A binder for this site on the ANTAR domain-containing protein from Micromonosporaceae has a mixed surface to cover. The site is largely helical, with positively charged arginines lying among hydrophobic side chains and polar threonines. How can an 86-residue minibinder accommodate them all?

Target sequence: MSTTTLSKSAATPQRLRSAVKRRTTFDTARAEALFASRLQPSDQPTAVQVRAAITVTLHALGIRGCAARLAEETGEHPEASARRMSWAIAVIRSM

Starting binder: SEEQEAKLEALEFKPIMKNFPNFSEEERKELIKEIEELIKKAGIDPKKAEKIKKEAEKVYKETGDIEKAERVYLDKLINLVLKSLQ

Every structure and binding outcome here comes from computation, not from laboratory measurement. Each round mutates the incumbent, the best binder so far, and is judged against it.

## Round 1: E34A

Problem: Glu34, in binder helix 2, hydrogen-bonds to target Thr24, rests against Thr24 and Phe26, and forms a salt bridge with Arg30. What does E34A do?

Solution: Predicted binding is essentially unchanged, and the incumbent stays. Ala34 makes no lasting target contact, which suggests that the glutamate's interactions bring little net benefit.

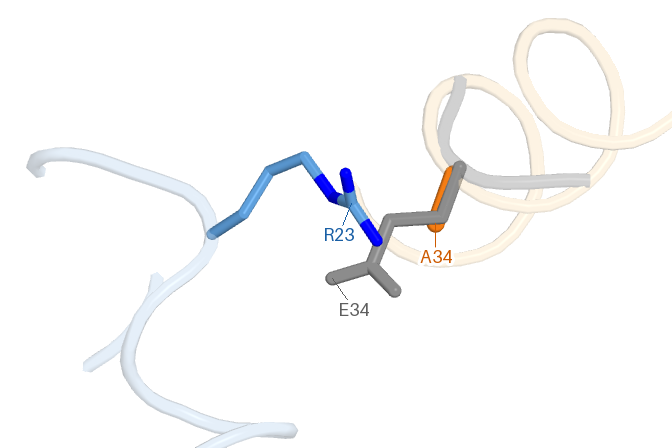
E34A near target Arg23, with the old side chain gray, the new one orange and target residues blue. Each close-up shows one of several predicted models, with close polar atoms joined by dashes; the text counts only contacts that most of the models share.

## Round 2: L31A

Problem: Leu31, also in binder helix 2, lies against target Phe26. How does L31A fare?

Solution: A large predicted loss rules it out. No reliable binding arrangement emerges, probably because a methyl group cannot reproduce leucine's fit against the aromatic ring.

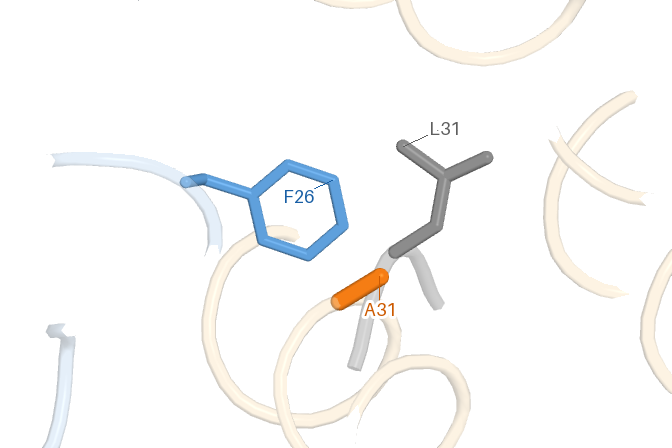
L31A with target Phe26.

## Round 3: L8V

Problem: In binder helix 1, Leu8 packs against target Val48 and Arg51. What follows from L8V?

Solution: The mutation is predicted to diminish binding and is dropped. Val8 only grazes Arg51 and leaves Val48, so it seems too short to span this patch.

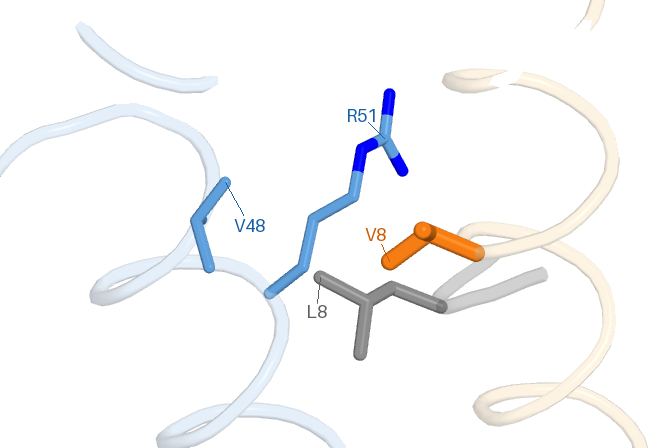
L8V with target Val48 and Arg51.

## Round 4: N22D

Problem: Asn22 of binder helix 1 just brushes target Arg64. What happens when N22D makes it an acid?

Solution: Predicted binding falls sharply, and the incumbent stands. The complex can no longer be modelled with confidence. The contacts do not explain this, since an acid might seem to suit arginine.

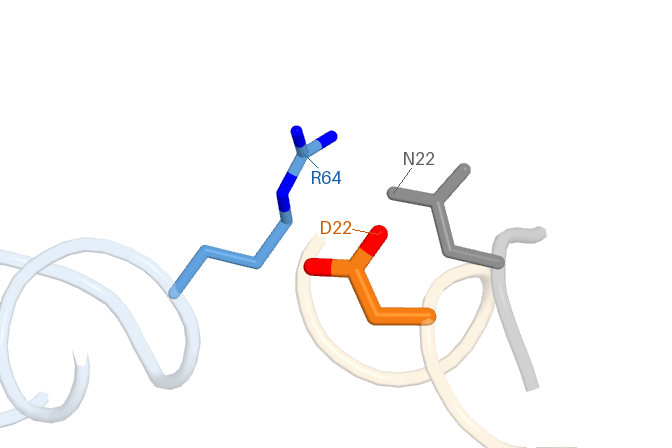
N22D with target Arg64.

## Round 5: N19Y

Problem: Asn19, in binder helix 1, sits against target Ile63. What does the aromatic ring of N19Y bring?

Solution: It brings a large predicted loss and is discarded. The binder's placement becomes uncertain, perhaps because tyrosine needs more room than this spot offers.

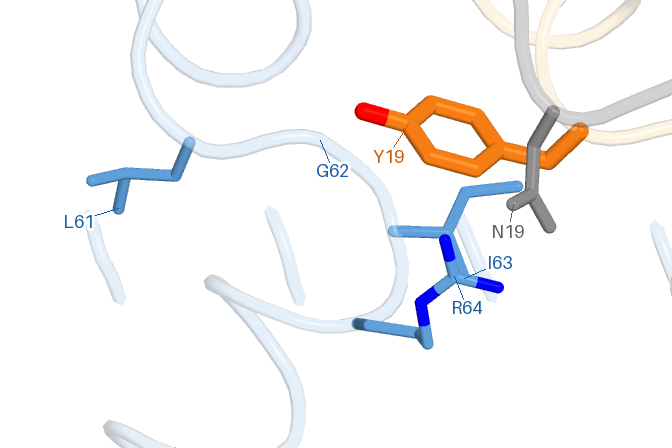
N19Y with target Leu61, Gly62, Ile63 and Arg64.

## Round 6: L8E and L31V

Problem: Binder Leu8 meets target Val48 and Arg51, while binder Leu31 meets target Phe26. How do L8E and L31V perform together?

Solution: The pair is predicted to diminish binding greatly, and neither is kept. No trustworthy complex results. Glutamate could suit Arg51 but hardly Val48, and valine has less reach than leucine. Either mutation, or both, may be responsible.

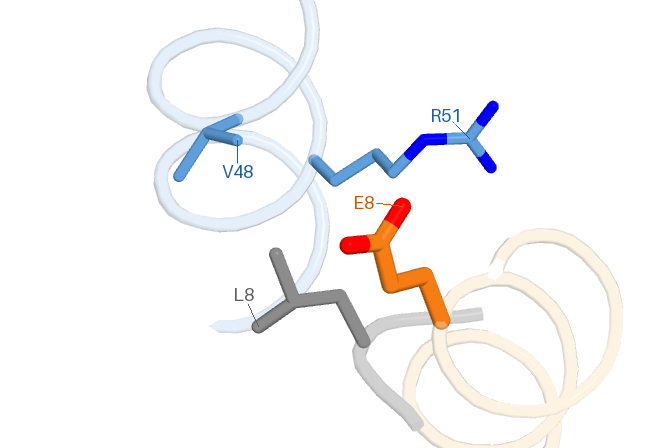
L8E with target Val48 and Arg51.

## Round 7: L11M

Problem: Leu11, in binder helix 1, makes only glancing contact with target Thr55. What comes of L11M?

Solution: A predicted gain makes this the incumbent. Met11 touches Thr55 just as lightly, so the contacts leave the result unexplained. Its flexible, unbranched chain may simply settle more easily here.

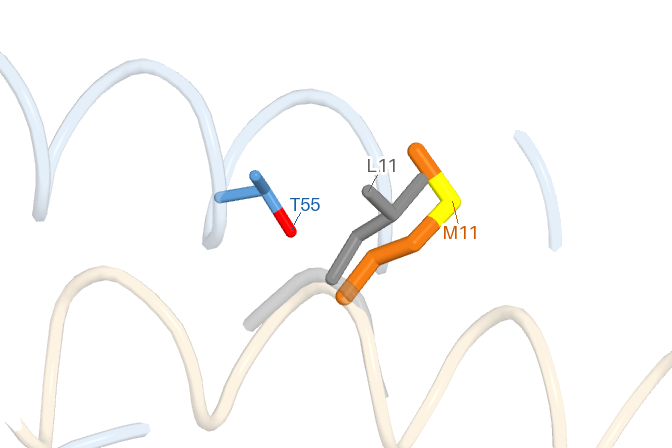
L11M with target Thr55.

## Round 8: L31S

Problem: Binder Leu31 still rests on target Phe26. What if L31S puts a hydroxyl there?

Solution: The predicted loss is severe, so leucine stays. The model finds no dependable placement. Small, polar serine presumably supplies neither the shape nor the hydrophobic surface that the ring needs.

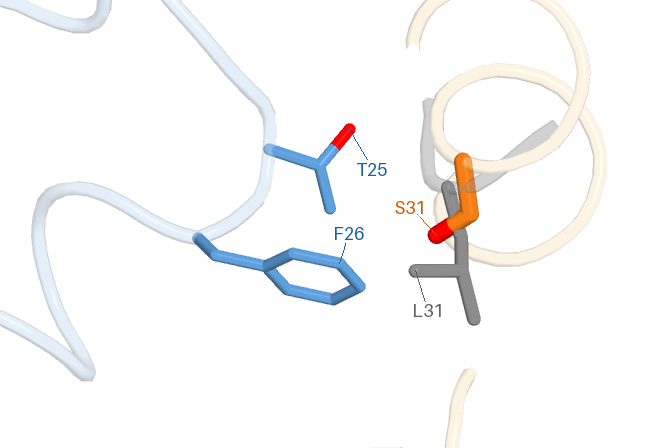
L31S with target Thr25 and Phe26.

## Round 9: E34W and I66L

Problem: Binder Glu34 contacts target Thr24, Phe26 and Arg30, and lies near the like-charged target Asp27. Ile66, in binder helix 4, has no stable target contact. What do E34W and I66L do together?

Solution: They are predicted to boost binding greatly, and both enter the incumbent. Trp34 packs against target Phe26 and Arg30, while Leu66 has no stable target contact either. Binder Glu9 adds packing with target Arg30 and a salt bridge to target Arg51, and binder Glu27 reaches target Phe26. Binder Glu12 loses its bridge to Arg51, and binder Ile16 leaves target Ile63.

Tryptophan's broad ring plausibly suits both an aromatic neighbor and arginine's flat, charged tip. Escaping repulsion from Asp27 is unlikely to be the whole reason, since alanine also removed the charge without benefit. Neither mutation is tested alone, so the credit belongs to the pair.

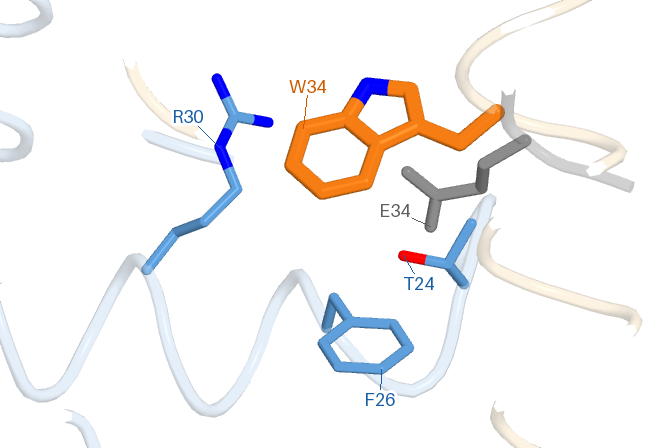
E34W with target Thr24, Phe26 and Arg30.

## Round 10: L31I

Problem: L31I exchanges the binder leucine against target Phe26 for its isomer. What is the effect?

Solution: Predicted binding drops steeply, and the mutation is set aside. Again the binding geometry is uncertain. Isoleucine matches leucine in size but branches nearer the backbone, suggesting that exact shape matters, whether against Phe26 or within the binder.

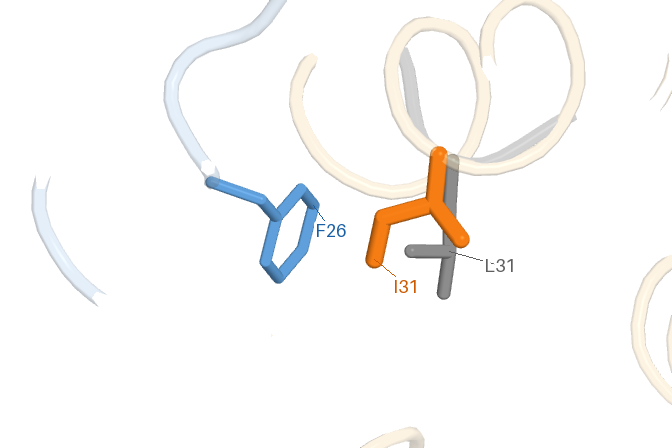
L31I with target Phe26.

## Round 11: P15A

Problem: Pro15, within binder helix 1, nestles against target Leu58 and His59. How does P15A compare?

Solution: It gives a large predicted loss, and proline remains. Ala15 keeps both contacts, but others rearrange. Binder Glu9 loses its packing on target Arg30 and Arg51 and its bridge to Arg51. Binder Glu12 regains that bridge, and binder Ile16 and Asn19 settle on target Ile63. Proline may bend the helix in a way that positions its neighbors favorably.

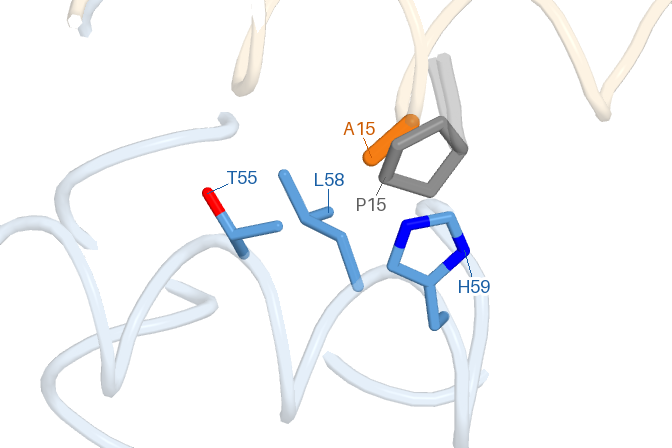
P15A with target Thr55, Leu58 and His59.

## Round 12: F23S

Problem: From a binder loop, Phe23 contacts target Phe26 and Ile63. Where does F23S lead?

Solution: It is predicted to diminish binding sharply and goes no further. No convincing complex forms in the model, probably because serine cannot replace a ring that spans two hydrophobic side chains.

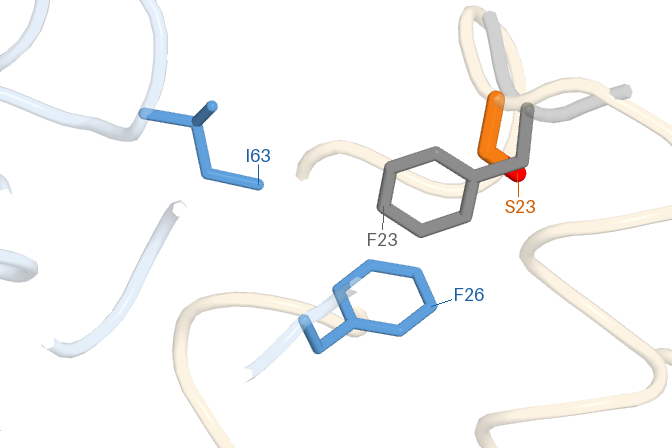
F23S with target Phe26 and Ile63.

## Round 13: E12K

Problem: Glu12, in binder helix 1, forms a salt bridge with target Arg30 and leans on target Ile54. What does the charge reversal E12K do?

Solution: The incumbent survives, as the predicted loss is large. The binder has no well-defined placement. Lysine likely turns attraction to Arg30 into repulsion, with target Arg51 also nearby.

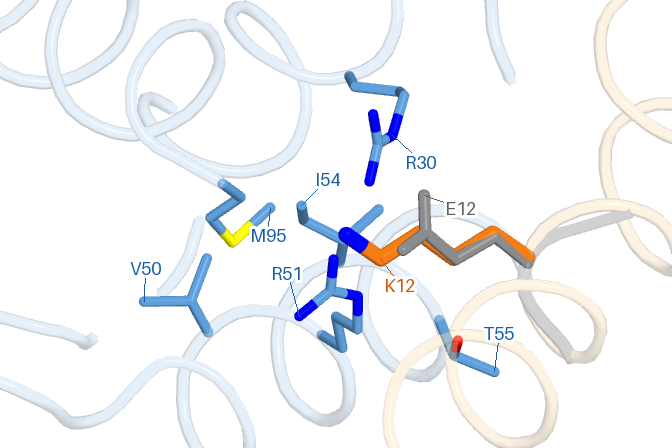
E12K with target residues including Arg30, Arg51 and Ile54.

## Round 14: K33E

Problem: Lys33, in binder helix 2, has no persistent contact with the target. What about reversing this charge with K33E?

Solution: The mutation is predicted to boost binding and joins the incumbent. The binder shifts on the target, though Glu33 makes no persistent contact either. A more negative binder may suit the arginine-rich site at a distance, but no direct interaction accounts for the result.

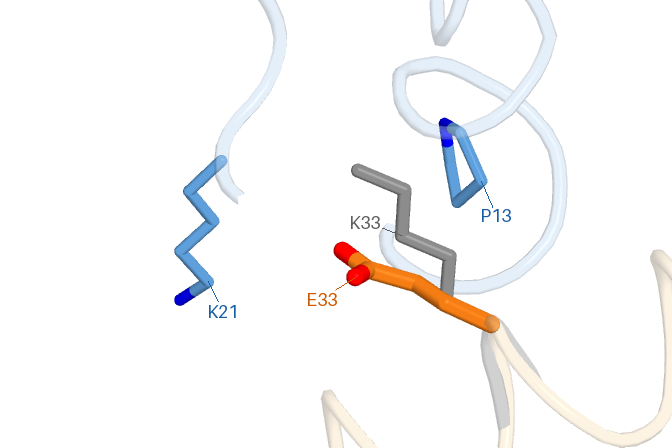
K33E with target Pro13 and Lys21.

## Round 15: E12R

Problem: Binder Glu12 still pairs with target Arg30 and touches target Ile54. How does E12R turn out?

Solution: Another heavy predicted loss leaves glutamate in place. As with lysine, the complex is poorly defined. Both results suggest that a long positive side chain is unwelcome beside the target's arginines.

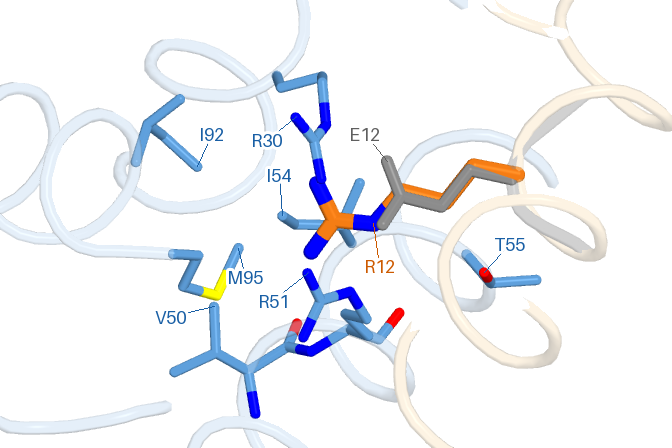
E12R with target residues including Arg30, Arg51 and Ile54.

## Round 16: K53T

Problem: Lys53, in binder helix 3, skims target Leu6. What difference does K53T make?

Solution: Predicted binding holds about level, and the incumbent is retained. The binder shifts, and Thr53 has no consistent target contact. Lysine's light touch apparently contributes little.

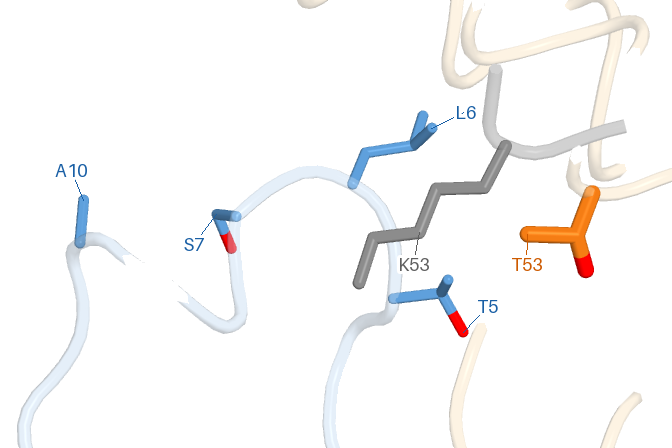
K53T with target Thr5, Leu6, Ser7 and Ala10.

## Round 17: E70P

Problem: Glu70, in binder helix 4, lightly touches target Leu6. What results from E70P?

Solution: The variant is rejected with a large predicted loss. Its placement is unreliable. So faint a contact hardly explains this; more likely proline, which lacks a backbone amide hydrogen, disrupts this helix.

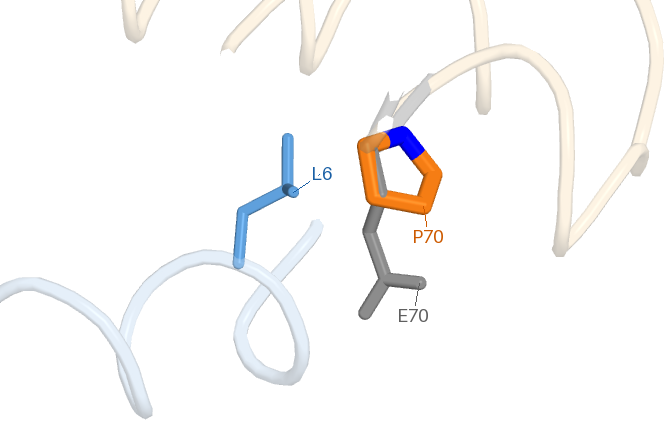
E70P with target Leu6.

## Round 18: K53I and A69M

Problem: Binder Lys53 in helix 3 and Ala69 in helix 4 both graze target Leu6. What do K53I and A69M do in combination?

Solution: Together they are predicted to diminish binding substantially, and neither is adopted. The binder shifts, and neither new side chain holds a target contact. Threonine was tolerated at 53, so crowding by Met69 is conceivable, but isoleucine cannot be cleared.

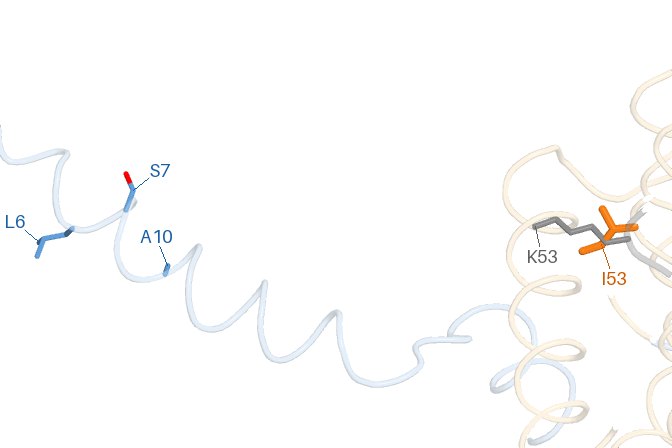
K53I with target Leu6, Ser7 and Ala10.

## What the target asks of a binder

The best design is the incumbent from round 14, carrying L11M, K33E, E34W and I66L. Its interface is modelled with confidence, and its predicted binding far exceeds that of the starting binder.

Final binder: SEEQEAKLEAMEFKPIMKNFPNFSEEERKELIEWIEELIKKAGIDPKKAEKIKKEAEKVYKETGDLEKAERVYLDKLINLVLKSLQ

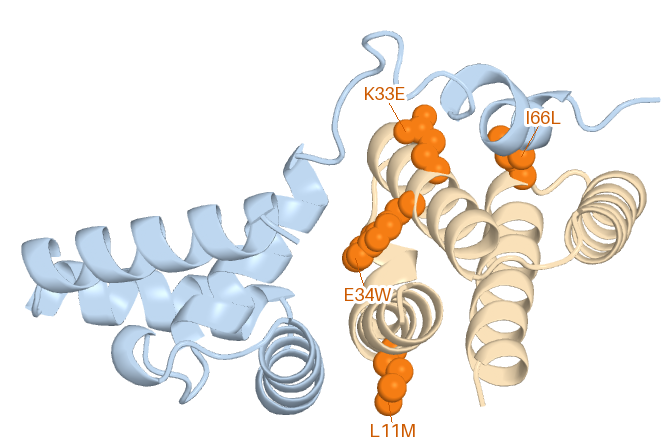
The final complex, with the target pale blue, the binder pale orange and side chains that differ from the start as orange spheres.

The predictions favor a hydrophobic cluster around target Phe26, with binder Ile16, aromatic Phe23 and specifically leucine at 31. Binder Trp34 joins it and also lies against target Arg23 and Arg30. Its companion mutation, Leu66, contacts target Thr5 and Leu6 in the final model. Along binder helix 1, the preferences are leucine at 8 for target Val48 and Arg51, methionine at 11, and proline at 15 against target Leu58 and His59.

For the target's arginines, the predictions favor acids. Binder Glu12 pairs with target Arg30, and Glu33 is preferred even without a direct partner. In the final model, though untested by mutation, binder Glu5 bridges to target Arg51, binder Glu37 to target Arg23, and binder Glu9 to all three arginines.

The same predictions argue against a positive charge at binder position 12, smaller side chains at 8, 15, 23 or 31, and even isoleucine at 31. They also disfavor tyrosine at 19, aspartate at 22, proline at 70, and the combination of Ile53 with Met69.